# A helical minibinder against a Lineus longissimus fatty acid-binding protein

## The starting design

The starting design was a 90-residue, three-helix minibinder directed at fatty acid-binding protein 1-like isoform X1 from Lineus longissimus. Structures and binding outcomes were all computational predictions, and nothing was measured.

Target sequence: MIMSLDQVVGSWEYDTSENVEEYMDDLGLSDEMKEKARQSQPRYEIEHDGTTWTFRAIMGDFKRETKFKLGEAFQTSTIDGREVTSTVRQDGNKLVEEQAHPAFNSTITRWVEGDNLMMTITAKSVMCKVKYRKTD

Starting binder: PSEFARREIEEFQQRQRAANRAAVAQVEEAARNGTLSPESIRAAGDSFVRAFAQLSDDLIARVRDHARDNGEGNDDVDAVFDFLLLAVMQ

Computed backbone of the complex, before any changes:
Amino acid sequence: MIMSLDQVVGSWEYDTSENVEEYMDDLGLSDEMKEKARQSQPRYEIEHDGTTWTFRAIMGDFKRETKFKLGEAFQTSTIDGREVTSTVRQDGNKLVEEQAHPAFNSTITRWVEGDNLMMTITAKSVMCKVKYRKTD
Amino acid sequence: PSEFARREIEEFQQRQRAANRAAVAQVEEAARNGTLSPESIRAAGDSFVRAFAQLSDDLIARVRDHARDNGEGNDDVDAVFDFLLLAVMQ
């Protein structure tokens, strides 16, 4: 809602990441999945109409689209099958998503540094960081 | 992806939703029985994560075996990897 959040709007393509293999180990994923992750080129798109935000993650022919209003809880499913109660709020220049689940929560934080969309994802105990560069 | 791969992905999602319900039920039962603790919550989470990993491996194997058995290339297997990797981007 504050003008600084408009910086996250746009199309973003994967640049680099930190700690992604440890994050995947925390999820129990195979060496083959980690190898494929190293070869992948995910994209991310963010837009809003002043009220409703749309987050779109894209990998190959698949996309996950999430629509929400800041500060209003919504029910959604993760692709890994958790049915979560999500709330996205502004914290300064960051969008902070809390995904609540009885067994474990996740936190996803998104913000802009220069021409890069930065994202941190914490699941269970491990955090990874992903950097996307602006395409438009 | 092919109709076969799409059906396998849907079955994976149904099984993962069942794993979600089981994890929630485990935590809720512990709460009702007075056995809820950081350890019992962590155990539920670990079981859910193990289920996701096992279901992912099973999905890949089934689609790979089907493609091989029908003389098909890797397009469906690659699509399954893209689908699974999308989950970890979040």

Binder helix 3 lay between the target's helical residues Met33, Lys36 and Ala37 and its strand residues around Met59 and Phe62. Helix 2 covered the target's Leu27, Leu29, Asp80, Phe104 and Lys124, while helix 1 ran past Asp80 toward Pro102. Each candidate was made from, and compared with, the best design so far, called the parent sequence.

## Helix 3 and the neighbouring face of helix 2

Candidate 1 combined D46I and F81V. Binder Asp46 had formed a salt bridge with target Lys124, and Phe81 had rested on target Glu32, Met33 and Lys36. The binder with these changes was predicted to underperform the parent sequence. Ile46 made no steady contact, and Val81 reached only Lys36. Losing either the charge pair or the broad ring could explain the decline.

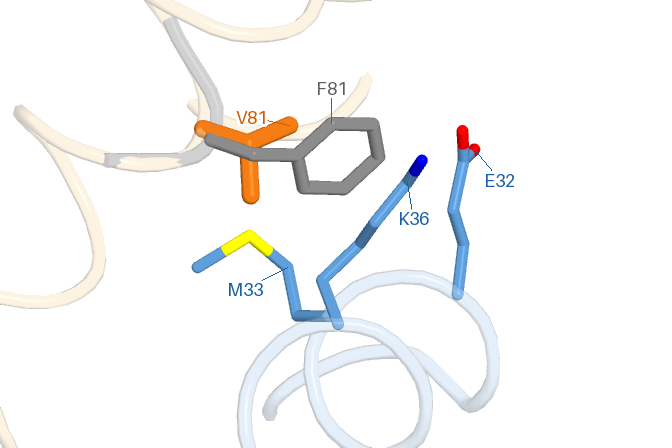
F81V beside target Glu32, Met33 and Lys36, with the old side chain gray, the new one orange and target residues blue. Each close-up shows one of several predicted models, with close polar atoms joined by dashes; the text goes by what most predictions agree on, which may be fewer bonds.

Candidate 2 carried D57E and L86E. Binder Asp57 had only grazed target Ser30, whereas Leu86 had nestled among target Ala57, Ile58, Met59, Phe62, Lys63 and Ile79. In silico, affinity declined relative to the parent sequence. Glu57 remained peripheral. Glu86 formed a salt bridge with target Arg64 but kept only Met59 of its old neighbours, probably a poor exchange for a leucine in largely nonpolar surroundings.

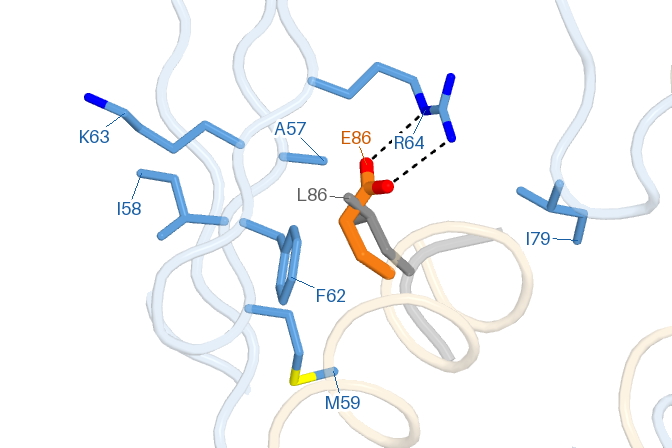
L86E among target Ala57, Met59, Phe62, Arg64 and Ile79.

Candidate 3 introduced I9M, F52H and L84F. Binder Ile9 had touched target Phe62, Phe52 had spanned target Leu29 and Asp80, and Leu84 had met target Met33. This binder was predicted to stick less well than the parent sequence. Phe84 retained Met33, but Met9 had no steady partner and the more polar His52 kept only Asp80. Reduced hydrophobic contact at 9 or 52 may have been responsible.

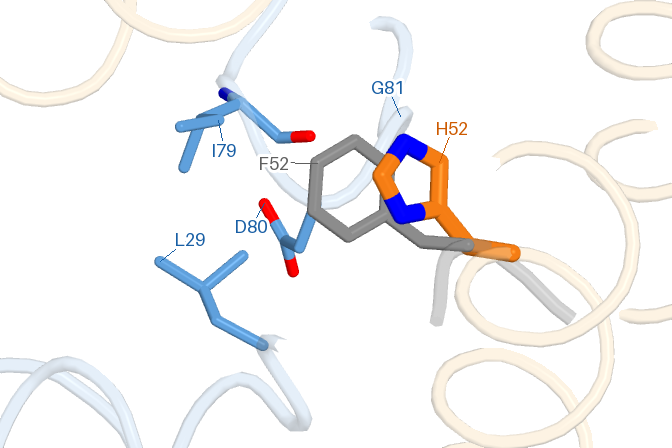
F52H near target Leu29, Ile79, Asp80 and Gly81.

Candidate 4 made F12Y, F48H and D82Q. Binder Phe12 had brushed target Ile79, Phe48 had lain against target Asp80, Arg82 and Phe104, and Asp82 against target Met59 and Phe62. The binder was predicted to roughly match the parent sequence, which was retained. Tyr12 stayed marginal. His48 lost Phe104 but hydrogen-bonded to the Asp80 backbone, while Gln82 kept its neighbours and bonded to the target's Asp61 backbone. The new bonds may have offset the lost packing.

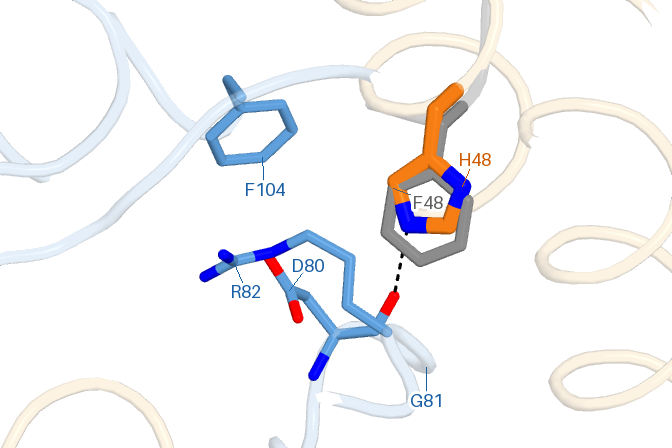
F48H beside target Asp80, Gly81, Arg82 and Phe104.

Candidate 5 paired F83Q with Q90N. Binder Phe83 had packed against target Phe62 and Ile79, and the terminal Gln90 had hydrogen-bonded to target Arg64. Computed affinity fell far below that of the parent sequence. Gln83 scarcely reached Phe62, and Asn90 bonded through its backbone to target Arg110 instead. Removing a ring from a hydrophobic patch was a plausible cause, though the shorter terminal side chain may have contributed.

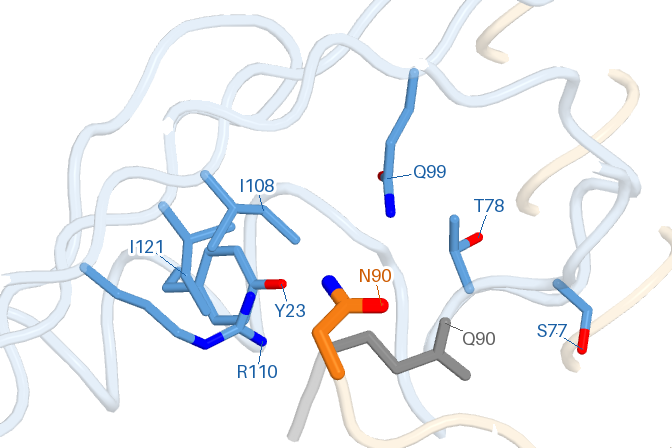
Q90N near target Tyr23, Gln99, Ile108, Arg110 and Ile121.

## Helix 2 and the C-terminal end

Candidate 6 brought together G45L, V49W and D82T. Binder Gly45 had hardly touched target Ala103, Phe104 and Lys124; Val49 had contacted target Leu27, Phe104 and Lys124; and Asp82 had contacted target Met59 and Phe62. This binder was predicted to stick better than the parent sequence and took its place. Leu45 packed on Phe104 and Lys124, Trp49 stretched across Leu27, Ala123 and Lys124, and Thr82 kept the same partners. The larger helix 2 side chains probably filled spare room, although no change was tested alone.

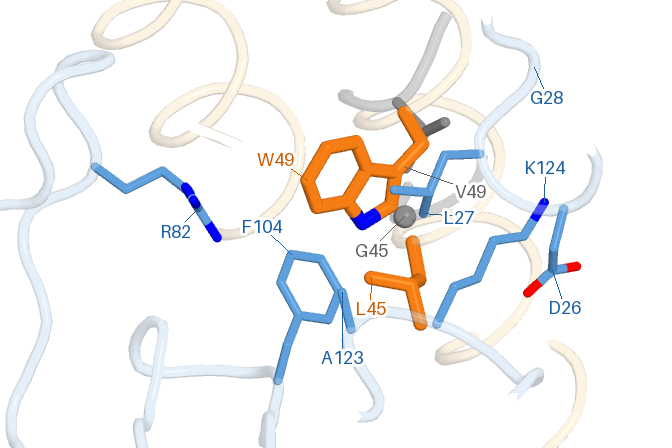
V49W and G45L against target Leu27, Phe104, Ala123 and Lys124.

Candidate 7 applied F52N and L84Y to the new parent sequence. Binder Phe52 had bridged target Leu29 and Asp80, and Leu84 had leaned on target Met33. The binder was predicted to underperform the parent sequence by a wide margin. It could not be placed on the target with confidence, so its contacts offered no explanation. Both changes put polar groups at previously nonpolar contacts, which may have been unfavourable.

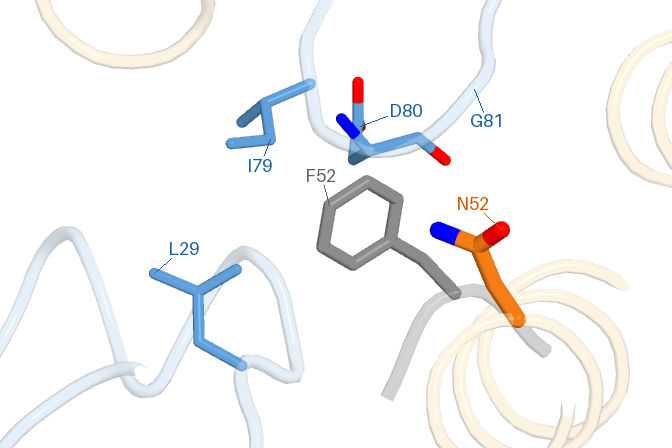
F52N with target Leu29, Ile79, Asp80 and Gly81.

Candidate 8 combined A51S and M89F. Binder Ala51 had no steady target contact. Met89 had sat among target Val20, Tyr23, Met24, Gln41 and Pro42, with its backbone bonded to target Tyr44. In silico, affinity improved, and this candidate became the parent sequence. Ser51 also made no steady contact, while Phe89 settled against target Tyr14, Val20, Pro42, Met59 and Val130. A rigid ring in this hydrophobic pocket was the likelier source of the gain, though an indirect effect of Ser51 was not excluded.

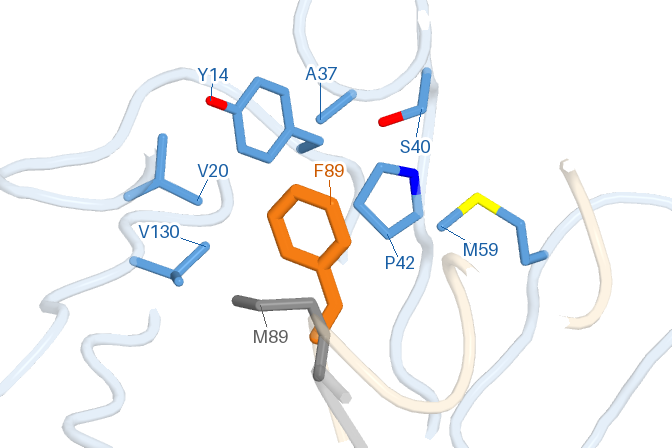
M89F among target Tyr14, Val20, Pro42, Met59 and Val130.

Candidate 9 carried F52L and A53S. Binder Phe52 had contacted target Leu29 and Asp80, and Ala53 had skimmed target Leu27, Gly28 and Leu29. This binder was predicted to stick far less well than the parent sequence. Ser53 gained a hydrogen bond to the Gly28 backbone, but Leu52 lost Leu29, as histidine had. Position 52 therefore seemed to need phenylalanine's reach as well as its hydrophobicity, although it was never changed alone.

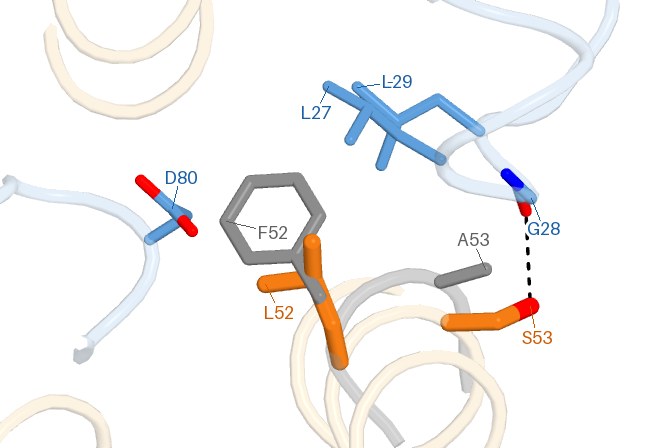
F52L and A53S beside target Leu27, Gly28, Leu29 and Asp80.

Candidate 10 introduced L45E, L85I and L86K. Binder Leu45 had packed on target Phe104 and Lys124, Leu85 on target Met33, Lys36 and Ala37, and Leu86 on the target patch around Met59, Phe62 and Ile79. The binder was predicted to fall well short of the parent sequence. Much of the packing survived: Ile85 added Met59, and Glu45 and Lys86 bonded to the target backbone at Lys124 and Ala57, respectively. The likely cost was stripping water from charged groups placed where leucines had been.

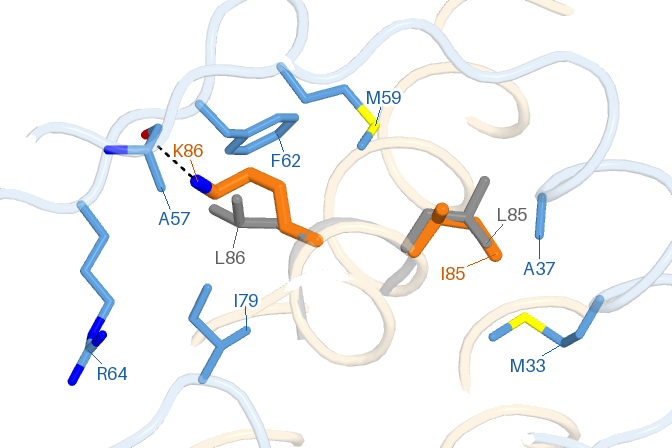
L86K and L85I among target Met33, Ala37, Ala57, Met59, Phe62 and Ile79.

## Helix 1, the target loops and adjoining contacts

Candidate 11 made Q16M, V24H and T82D. Binder Gln16 had hydrogen-bonded to the target's Asp80 backbone, Val24 had touched target Pro102, and Thr82 had touched target Met59 and Phe62. Computed affinity was on par with the parent sequence, which stayed in place. Met16 lost the bond, His24 kept Pro102, and Asp82 kept only Met59. These positions appeared tolerant, perhaps helped by new contacts from binder Gln13 to target Ile79 and Asp80.

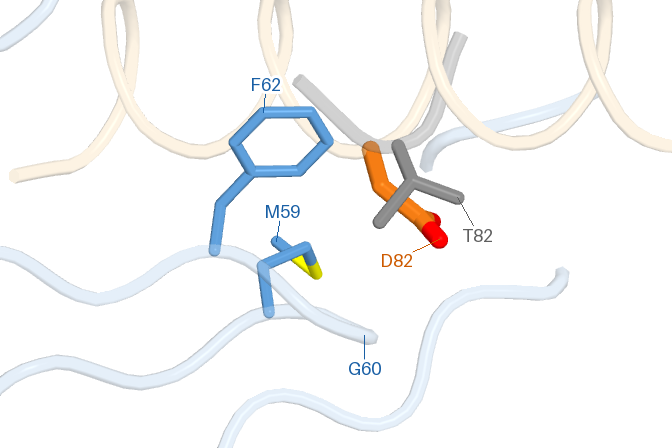
T82D next to target Met59, Gly60 and Phe62.

Candidate 12 combined N20Y, L45G and F89M. Binder Asn20 had touched target Arg82 and bonded to target His101, Leu45 had covered target Phe104 and Lys124, and Phe89 had filled the pocket by target Tyr14 and Val130. This binder was predicted to stick worse than the parent sequence. Tyr20 lay across target Arg82, Glu83 and Phe104, but Gly45 made almost no contact and Met89 shifted to target Tyr23, Ile121 and Cys128. Undoing two earlier changes probably outweighed anything the tyrosine offered.

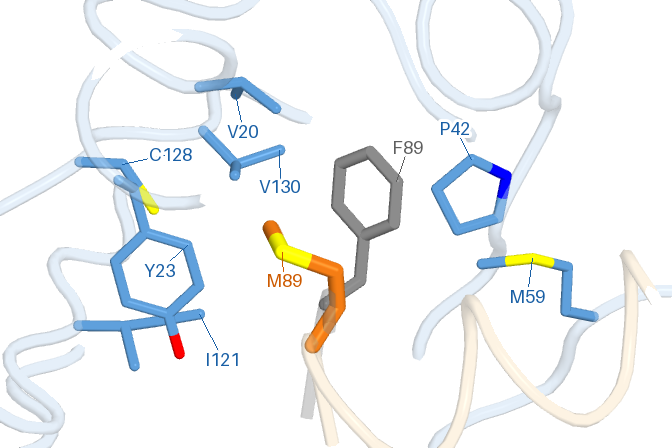
F89M near target Val20, Tyr23, Pro42, Ile121, Cys128 and Val130.

Candidate 13 carried R17N, L45F and D78K. Binder Arg17 had been at the fringe of target Gly81 and Glu83, Leu45 against target Phe104 and Lys124, and Asp78 just within reach of target Lys36. The binder was predicted to underperform the parent sequence badly. Asn17 remained marginal, and Lys78 had no steady contact. Phe45 added target Leu27, but binder Trp49 lost target Ala123 and Lys124. The ring may have crowded the tryptophan, and the charge reversal near Lys36 may also have hurt.

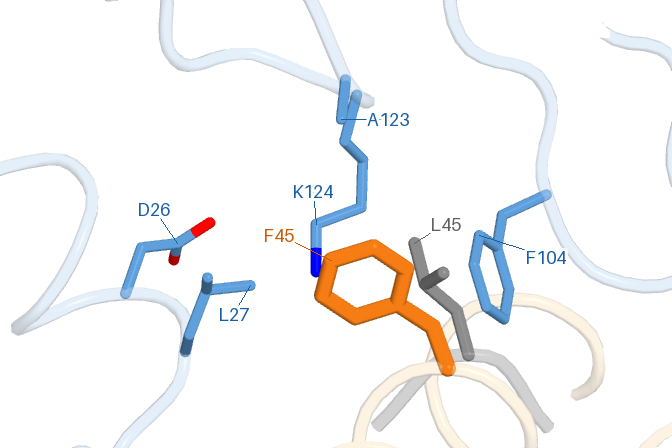
L45F beside target Leu27, Phe104, Ala123 and Lys124.

Candidate 14 paired D46S with Q90L. Binder Asp46 had formed the salt bridge to target Lys124, while Gln90 had touched target Ile108 and bonded through its backbone to target Tyr44. In silico, affinity dropped sharply relative to the parent sequence. Ser46 had no steady partner, Leu90 moved to target Ile121 without the Tyr44 bond, and binder Phe89 lost target Val20. Either the broken salt bridge or the displaced terminus could have been responsible.

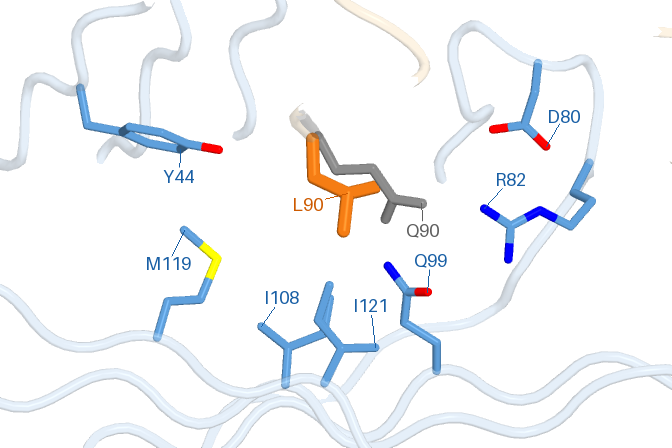
Q90L among target Tyr44, Gln99, Ile108, Met119 and Ile121.

Candidate 15 introduced I9T and Q16W. Binder Ile9 had rested on target Phe62, and Gln16 had bonded to the target's Asp80 backbone. This binder was predicted to stick less well than the parent sequence. Trp16 bonded to Asp80 and packed on target Arg82, but Thr9, like methionine before it, lost Phe62. That loss may have mattered, as may the accompanying loss of contact between binder Trp49 and target Asp80.

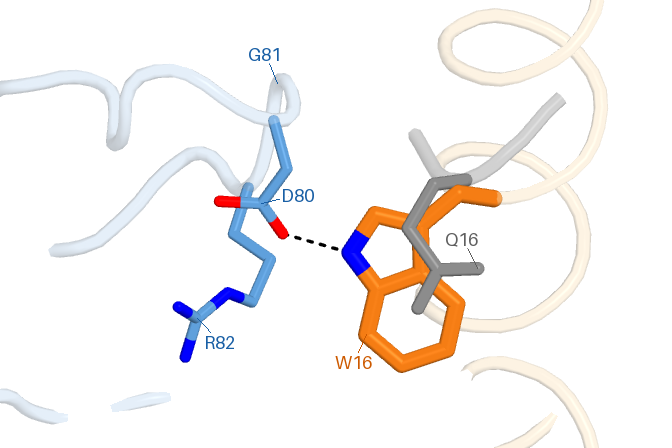
Q16W beside target Asp80, Gly81 and Arg82.

Candidate 16 made V24L and A79W. Binder Val24 had touched target Pro102, and Ala79 had touched target Phe62. The binder was predicted to underperform the parent sequence. Leu24 added target Ala103 and Trp79 added target Asp61, yet binder Ile9, Gln16 and Asn20 lost their links to target Phe62, Asp80 and His101, respectively. The extra bulk may have nudged helix 1 out of position.

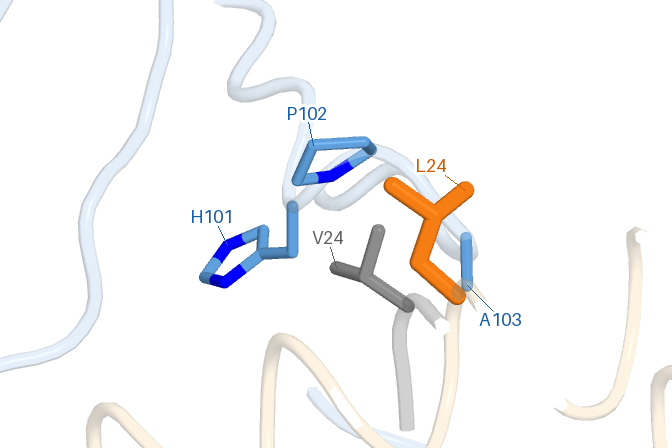
V24L next to target His101, Pro102 and Ala103.

Candidate 17 combined N20F and T82D. Binder Asn20 had contacted target Arg82 and His101, and Thr82 had contacted target Met59 and Phe62. Computed affinity was about level with the parent sequence, which was kept. Asp82 held the same partners. Phe20 spread over target Gly81, Arg82, Glu83, His101 and Phe104, but the His101 hydrogen bond was gone and binder Phe48 lost Phe104. The ring seemed to redistribute contact without net benefit.

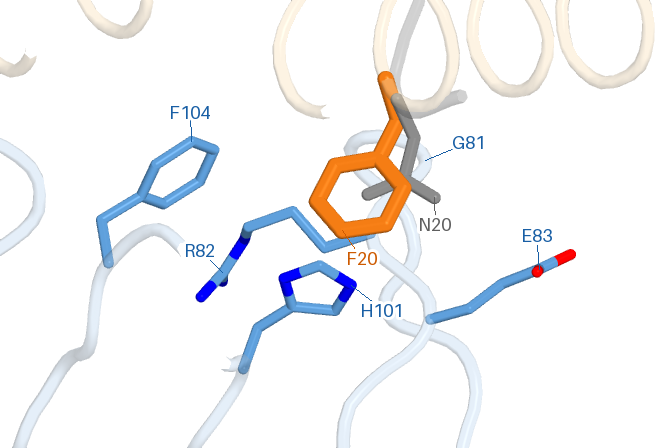
N20F against target Gly81, Arg82, Glu83, His101 and Phe104.

## The resulting interface

The best design was candidate 8, carrying G45L, V49W, A51S, D82T and M89F. It was predicted to bind far better than the starting design, with a confidently modelled interface.

Final binder: PSEFARREIEEFQQRQRAANRAAVAQVEEAARNGTLSPESIRAALDSFWRSFAQLSDDLIARVRDHARDNGEGNDDVDAVFTFLLLAVFQ

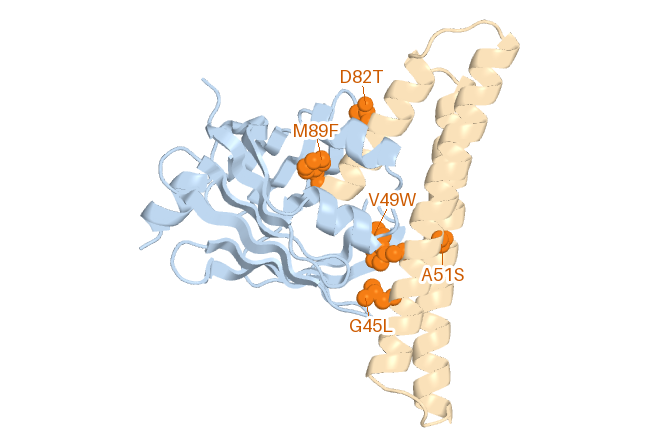
The whole final complex, with the target pale blue, the binder pale orange and side chains that differ from the start as orange spheres.

## What this target wants

Because changes always came in groups, preferences at single positions remained inferences. On binder helix 3, the predictions favoured Phe89 in the pocket lined by target Tyr14, Val20, Pro42, Met59 and Val130. They also favoured hydrophobic Phe83 and Leu86 against target Phe62 and Ile79, Phe81 against target Met33 and Lys36, and glutamine at the terminal position 90.

On helix 2, they favoured Leu45 and Trp49 over the target surface formed by Leu27, Phe104 and Lys124, an acidic Asp46 to pair with Lys124, and Phe52 reaching target Leu29. Helix 1 did best with Ile9 against target Phe62, while its position 20 accepted asparagine or phenylalanine. Binder position 82 tolerated aspartate, glutamine or threonine.

The predictions argued against either charge at binder position 86, smaller or polar residues at 52, 81 and 83, and losing the acid at 46. They also disfavoured glycine, glutamate or phenylalanine in place of Leu45, and added bulk that disturbed neighbouring contacts, even where the new side chain touched more of the target.